User: An arginine stands near the edge of a β-sheet in UDP-3-O-[3-hydroxymyristoyl] N-acetylglucosamine deacetylase from Pseudomonadota, and an 89-residue minibinder reaches toward it.

The target is MGMIQRGINLMLHQRTLDKPISAAGVGLHTGQRVEMTLRPASEDIGIRFRRLDIDPVQEIQANAHNVTDTKLGTTITQNDASIMTVEHLLAAFSGLGIDNAYVDIHGPEVPIMDGSAASFILLVELAGIKEQKAPKKFLRIKKKSKSRGRR

The starting binder is RPEVEVEPYLILSPETGQPATVIYHIEFGDDPLAVILPATAEMRAQAPDIAAELLAKVPGGAERLDEVRELVEEADEEVQEVIEEYERR

Folding the sequences together gives this model.
Amino acid sequence: MGMIQRGINLMLHQRTLDKPISAAGVGLHTGQRVEMTLRPASEDIGIRFRRLDIDPVQEIQANAHNVTDTKLGTTITQNDASIMTVEHLLAAFSGLGIDNAYVDIHGPEVPIMDGSAASFILLVELAGIKEQKAPKKFLRIKKKSKSRGRR
Amino acid sequence: RPEVEVEPYLILSPETGQPATVIYHIEFGDDPLAVILPATAEMRAQAPDIAAELLAKVPGGAERLDEVRELVEEADEEVQEVIEEYERR
Repeated sequence: MGMIQRGINLMLHQRTLDKPISAAGVGLHTGQRVEMTLRPASEDIGIRFRRLDIDPVQEIQANAHNVTDTKLGTTITQNDASIMTVEHLLAAFSGLGIDNAYVDIHGPEVPIMDGSAASFILLVELAGIKEQKAPKKFLRIKKKSKSRGRR
Repeated sequence: RPEVEVEPYLILSPETGQPATVIYHIEFGDDPLAVILPATAEMRAQAPDIAAELLAKVPGGAERLDEVRELVEEADEEVQEVIEEYERR
């Protein structure tokens, strides 16, 4: 029996990167060199993008209510700062079970390559994956949230 | 003293099966570095300088910039050979 049981949530732990990895490439929209560093983060931080090219540094949490454009790629915005082209990096984190990471970027977009998550999966594997002690968030919260709202 | 090592990875497009992205994995010191570029010759030609820029920010790396350029150029020769094989298919 190799399948994962939700009743064994104690065996499903949060994950982060083992080491930081600094990567450089070019941006799809700008054609300019873009530098990005993926960093380990503490439990329950989530995925947070930080625009290091802006003073003061702007932080953007990667969650659904910060999505502001999906037409030519996914853009997330918080306050007046945006990061473009996050979808493939986030897909790589999701596919590898990475819950917590900082993504430090010098520029307005994630380096984009071939429009797939493969490059970012490799970056994460090169940095390594570290299992943390906190459990992953429960997937069944939606059933209890219906009963939580009295009516 | 720590060695500088470079290993290339060629990523194929899942839609076309053709080379799409190259990654030059650079080992120096404690933390990995990577150069990520489209697999075209024009883009890959920038890889040595980009690698040197990354390494310059790592403690001890500023003294090894010519070395990492040469290693990336050597790695790129292997990448070019593989790309040429795909272009002949």

How do they meet?

Reply: The binder's third strand pairs with target Ser22 and Ala24. Its first two strands face the target helix bearing Leu122, and its first helix reaches that arginine, Arg33, and nearby Glu35. All structures and effects on binding here come from prediction, not laboratory measurement.

User: On the binder's first helix, Gln46 and Asp49 graze target Arg33, Leu54 touches Ala24 and Glu35, and Lys57 pairs with Glu35. Do Gln46 to Phe, Asp49 to Glu, Leu54 to Ser and Lys57 to Asp strengthen or weaken the complex?

Reply: They greatly weaken it in the prediction, leaving no reliable pose. Lost packing and an acid facing Glu35 are plausible causes, though neither is isolated.

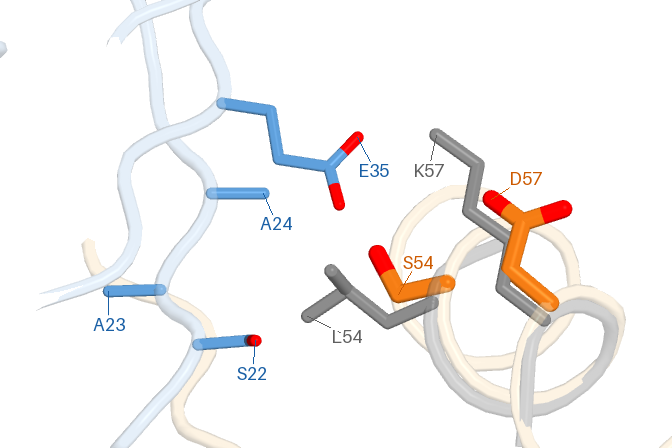
Leu54 to Ser and Lys57 to Asp near target Ala24 and Glu35, with old side chains gray, new ones orange and target residues blue. These views use one predicted model apiece and draw its polar contacts as dashes; some don't hold up in repeat predictions, and the text doesn't count them.

User: Binder Ala34 pairs with the target strand, while Leu37 touches Gly25 and Pro38 touches Val26. After Ala34 to Lys, Leu37 to Phe, Pro38 to Val and Leu54 to Val, is binding more or less avid?

Reply: Much less avid, the prediction suggests, with no dependable placement. Lysine may crowd the strand pairing, but any of the edits could contribute.

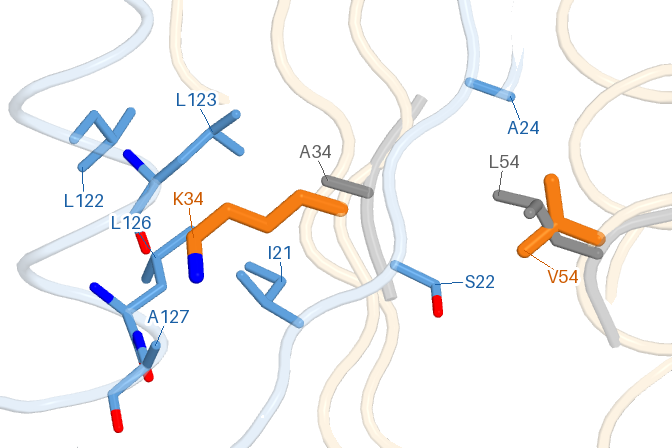
Ala34 to Lys and Leu54 to Val near target Ser22, Ala24 and Leu123.

User: Binder Pro2 has no steady contact, Ile11 touches Ala118 and Ser119, Pro32 bonds to Ser22's backbone, and Leu33 grazes Ile21. Where do Pro2 to Asp, Ile11 to Val, Pro32 to Ile and Leu33 to Gly leave the mutant?

Reply: Far behind the start in predicted binding. Ile32 reaches Ala127 but lacks the backbone bond, and Val11 only skims the helix. Flexible glycine may also loosen the pairing strand.

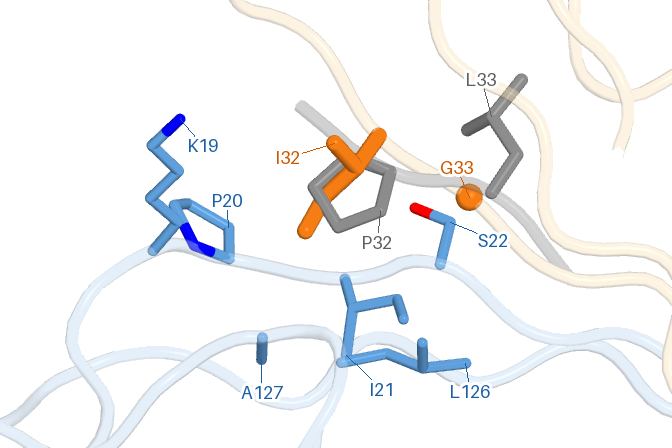
Pro32 to Ile and Leu33 to Gly near target Ile21, Ser22 and Ala127.

User: Binder Ile23, in the second strand, rests on Ser119 and Leu122. With Ile11 to Ala, Ile23 to Arg, Asp49 to Glu and Lys57 to Val, should the mutant keep, gain or lose binding?

Reply: It is expected to lose heavily, and no convincing pose emerges. Possibly arginine suits the greasy helix face poorly, while valine cannot pair with Glu35.

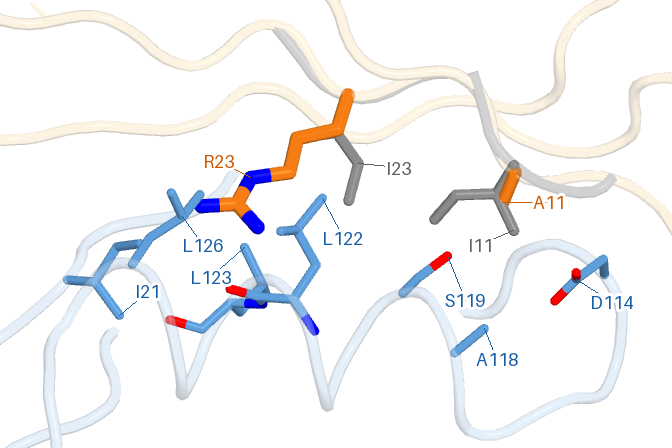
Ile11 to Ala and Ile23 to Arg near target Ala118, Ser119 and Leu122.

User: Binder Ile50, on the first helix, touches Ala24 and Arg33. Does Ile50 to Trp strengthen or weaken the complex?

Reply: It strengthens the modelled complex, making this the best design so far. Tryptophan keeps those contacts and adds Gly25 and Val26. Its broad ring probably covers surface that the small alanine and glycine leave open.

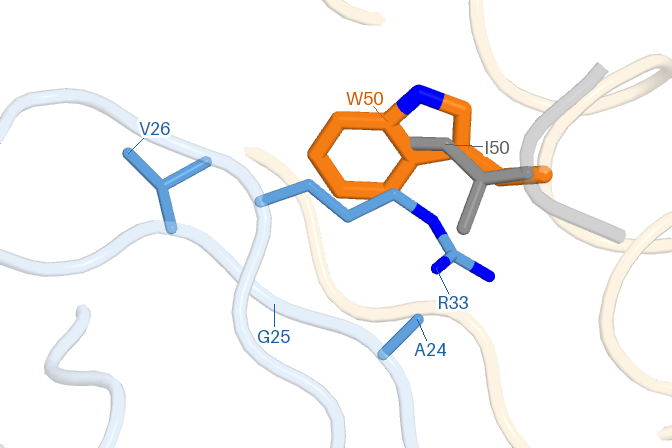
Ile50 to Trp with target Ala24, Gly25, Val26 and Arg33.

User: Trp50 carries forward, then. Binder Asp30, in a loop, now just brushes Lys19. After Asp30 to Glu, is binding more or less avid?

Reply: Apparently neither; predicted binding looks unchanged, so Asp30 stays. Glu30 makes a backbone hydrogen bond to Lys19, which seems to add little.

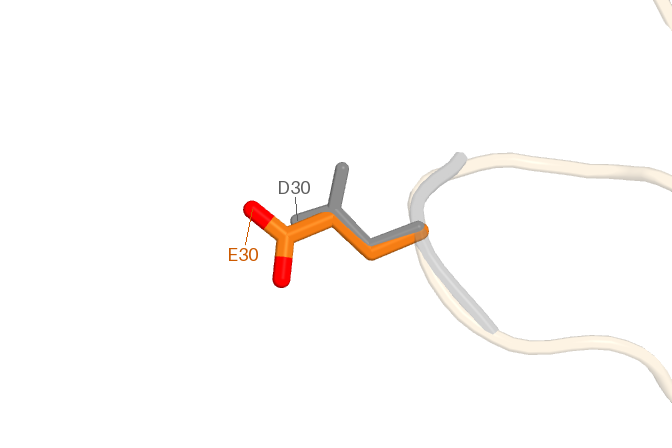
Asp30 to Glu on the binder.

User: Binder Ile36 bonds to Ala24's backbone and touches Met113 and Leu123. Where does a mutant with Ile23 to Trp, Asp30 to Ala, Ile36 to Gly and Leu54 to Val stand?

Reply: Far behind the best design so far, as computed. Trp23 reaches Met113 and Leu123 and hydrogen-bonds to Ser119, but Gly36 retains only its backbone bond and Val54 hardly reaches the target. Those losses may outweigh the new packing.

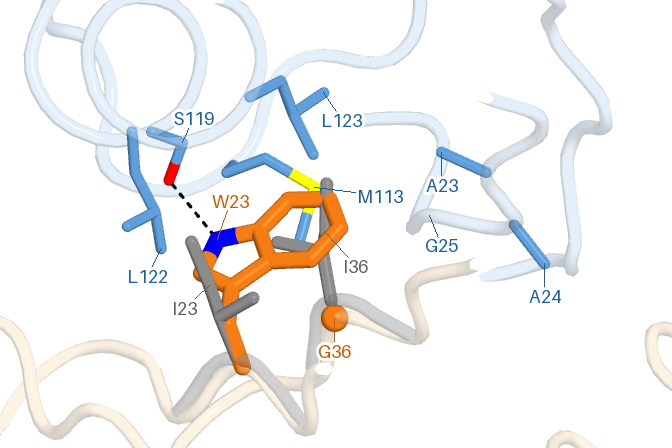
Ile23 to Trp and Ile36 to Gly near target Met113, Ser119 and Leu123.

User: Binder His25 touches Leu126, and Glu53 forms a salt bridge with Arg33. Would Ile23 to Thr, His25 to Phe, Ala34 to Tyr and Glu53 to Tyr keep, gain or lose binding?

Reply: A large loss is predicted, without a trustworthy pose. This is another bulky replacement for Ala34, which hints at crowding without proving it.

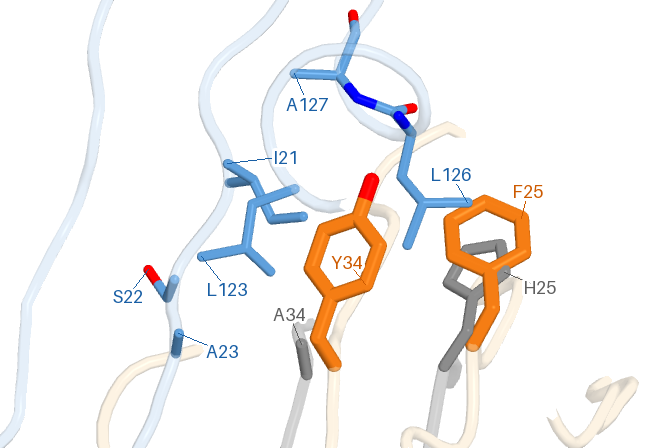
Ala34 to Tyr and His25 to Phe near target Ile21, Ala23 and Leu126.

User: Binder Met43 grazes Val26, and Leu54 now touches Ala23, Ala24 and Glu35. Do Leu33 to Phe, Met43 to Ile, Glu53 to Asn and Leu54 to His strengthen or weaken the complex?

Reply: They weaken it sharply in the prediction, and the placement is uncertain. Asparagine cannot form the salt bridge, and polar histidine may fit the alanines poorly.

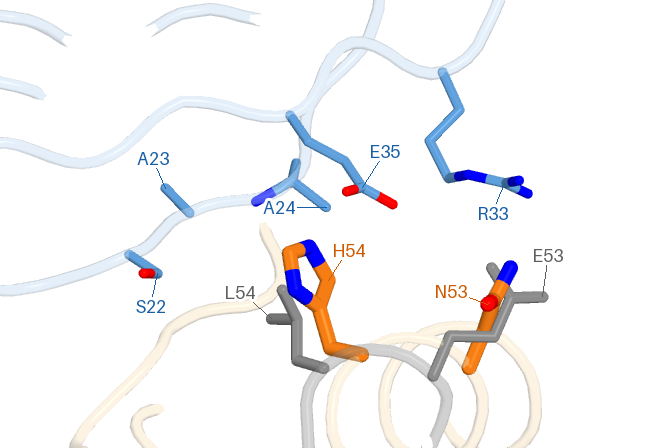
Leu54 to His and Glu53 to Asn near target Ala24, Arg33 and Glu35.

User: After Leu54 to Val alone, at that same alanine patch, is binding more or less avid?

Reply: Much less avid, as modelled. Valine touches Ser22 instead, and binder Pro32 loses its backbone bond to that serine. Leucine's length and shape seem to seat the helix and steady the strand pairing. This edit could account for the earlier losses in mutants carrying it.

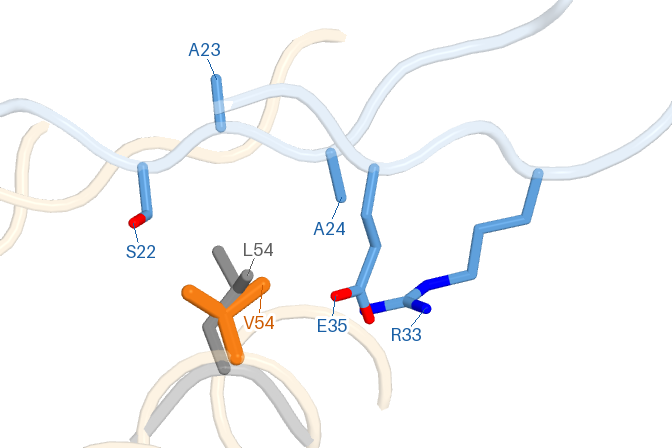
Leu54 to Val near target Ser22, Ala23, Ala24 and Glu35.

User: Binder Thr21, in the second strand, touches Met113. Where does Thr21 to Val stand?

Reply: Level with the best design so far in predicted binding, so it is not kept. Similarly shaped valine touches Met113 and Asp114, suggesting the hydroxyl is dispensable.

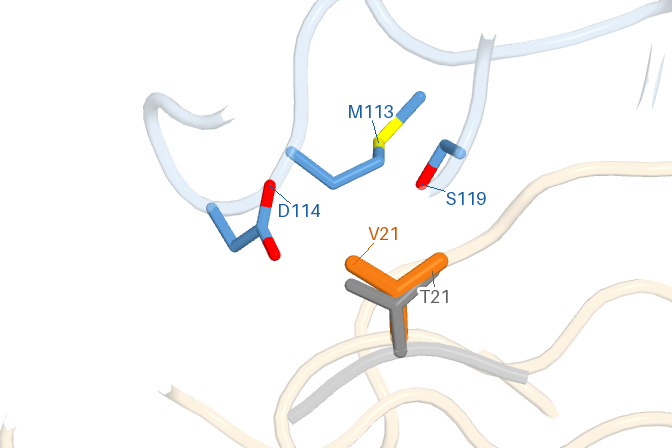
Thr21 to Val near target Met113 and Asp114.

User: Should His25 to Phe alone, against target Leu126, keep, gain or lose binding?

Reply: It is expected to lose binding. Phenylalanine keeps Leu126 and adds Ile21, while binder Asp31 leaves Pro20. These contacts offer no clear explanation.

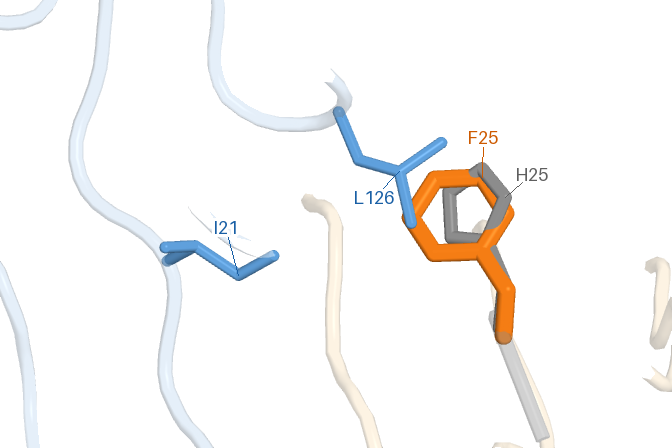
His25 to Phe near target Ile21 and Leu126.

User: Binder Glu53 lies against Arg33 as well as pairing with its charge. Does Glu53 to Asp strengthen or weaken the complex?

Reply: It weakens the predicted complex. Aspartate has the same charge but scarcely reaches Arg33, so it is probably too short.

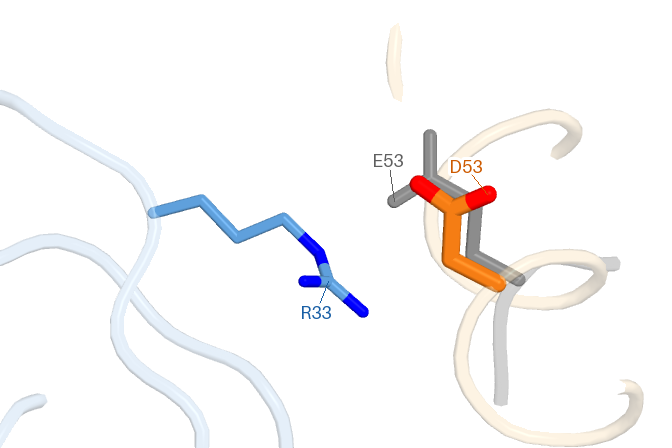
Glu53 to Asp beside target Arg33.

User: Binder Asp31 touches Pro20, and Pro32 rests on Lys19 and Ile21. After Asp30 to Gly, Asp31 to Asn, Pro32 to Leu and Glu53 to His, is binding more or less avid?

Reply: Neither, by prediction, so none is kept. Asn31 leaves Pro20, while Leu32 preserves the backbone bond and adds Ala127. His53 lies against Arg33 without a salt bridge, so reach may matter more than charge, unless the other edits compensate.

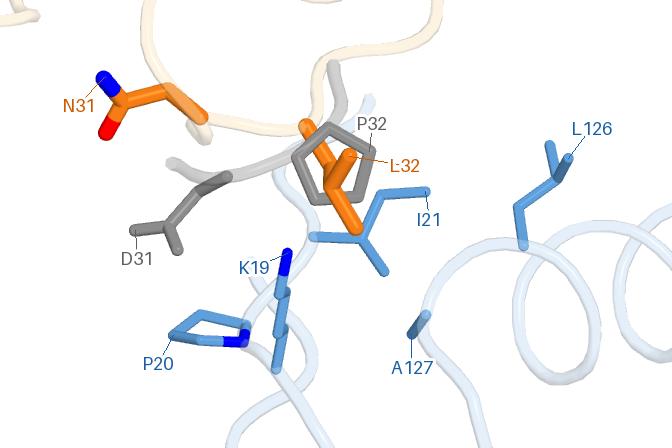
Pro32 to Leu and Asp31 to Asn near target Lys19, Pro20, Ile21 and Ala127.

User: Binder Glu7 and Glu81 have no steady target contact, and Ile23 still touches Ser119 and Leu122. Where do Glu7 to Lys, Ile23 to Val, Pro32 to Leu and Glu81 to Ala leave the mutant?

Reply: Ahead in predicted binding, so all carry forward in the best design so far. Val23 keeps Leu122, Leu32 retains proline's contacts, and Lys7 and Ala81 stay clear of the target. The contacts don't explain the gain, and no single edit can claim it.

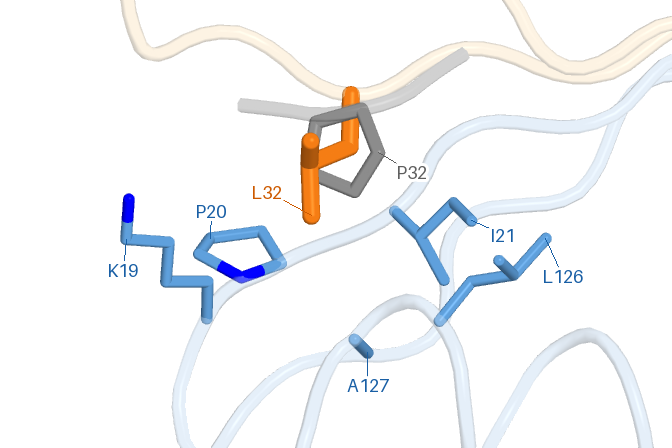
Pro32 to Leu near target Lys19, Ile21 and Ala127.

User: Binder Leu37 now grazes Val26, and Trp50 spans Ala24 through Val26 and Arg33. Would Ile11 to Leu, Ala34 to Phe, Leu37 to Met and Trp50 to Arg keep, gain or lose binding?

Reply: A steep loss is expected, with no reliable pose. Arg50 gives up the ring and could repel target Arg33, and Phe34 may crowd the strand.

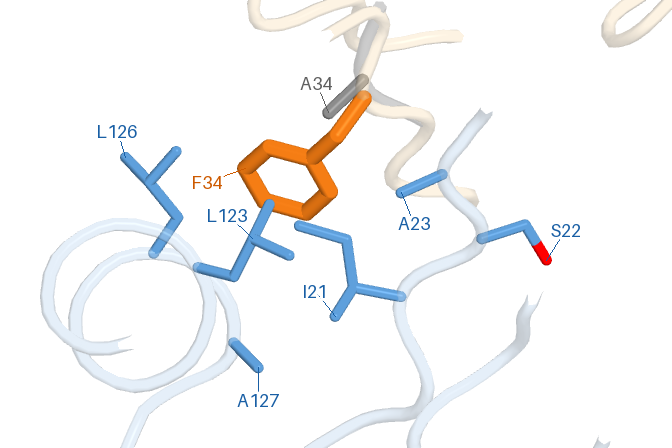
Ala34 to Phe near target Ile21, Ala23 and Leu123.

User: Binder Tyr9, in the first strand, touches Leu122 and Leu126. At the strand pairing, Leu32 touches Lys19 and Ile21, and Leu33 grazes Ser22. Do Tyr9 to Trp, Asp30 to Arg, Leu32 to Phe and Leu33 to Ala strengthen or weaken the complex?

Reply: They weaken it greatly, as computed. Trp9 and Phe32 keep their predecessors' contacts and Ala33 touches Ser22, while Arg30 leaves Lys19 and binder Ala34 loses Ala23. Such modest shifts don't readily explain so large a drop.

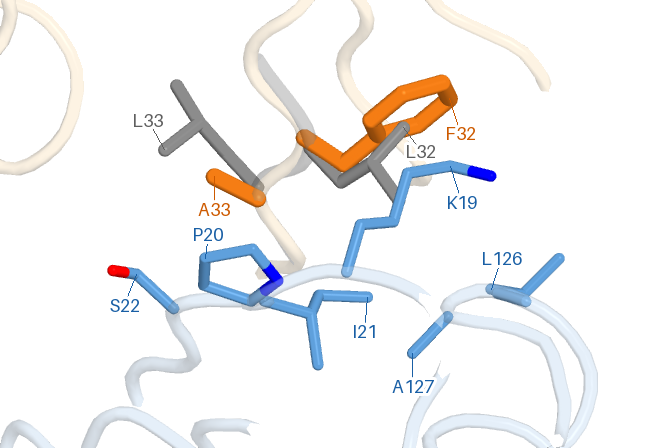
Leu32 to Phe and Leu33 to Ala near target Lys19, Ile21 and Ser22.

User: Which design is best overall?

Reply: The one combining Glu7 to Lys, Ile23 to Val, Pro32 to Leu, Ile50 to Trp and Glu81 to Ala. Its interface is confidently modelled, and its predicted binding is far better than the start's.

Its sequence is RPEVEVKPYLILSPETGQPATVVYHIEFGDDLLAVILPATAEMRAQAPDWAAELLAKVPGGAERLDEVRELVEEADEEVQAVIEEYERR

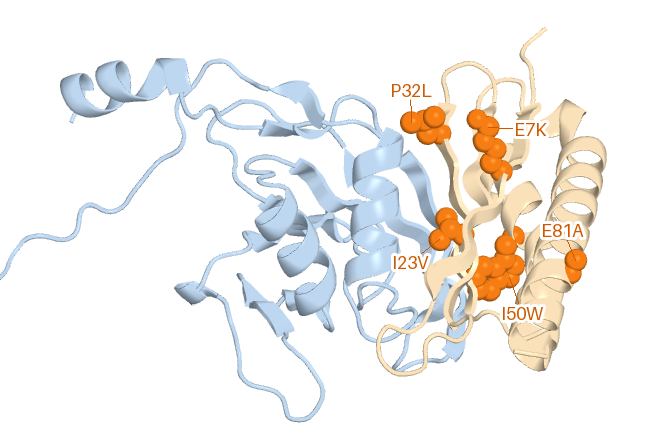
The final complex, target pale blue and binder pale orange, with side chains that differ from the start as orange spheres.

User: What does this target want from a binder?

Reply: The predictions favor backbone pairing with target Ser22 and Ala24 through binder Leu32, Ala34 and Ile36, with Ile36 also covering Met113 and Leu123. Binder Tyr9, Ile11, Val23 and His25 provide a largely nonpolar face for the target helix.

On the binder's helix, they favor a broad ring at 50, leucine at 54 and a side chain at 53 long enough to reach Arg33, with Lys57 paired to Glu35. They disfavor Val54, Asp53 and Phe25. Bulk at 34 and glycine in the pairing strand also look risky, though both appear only alongside other edits.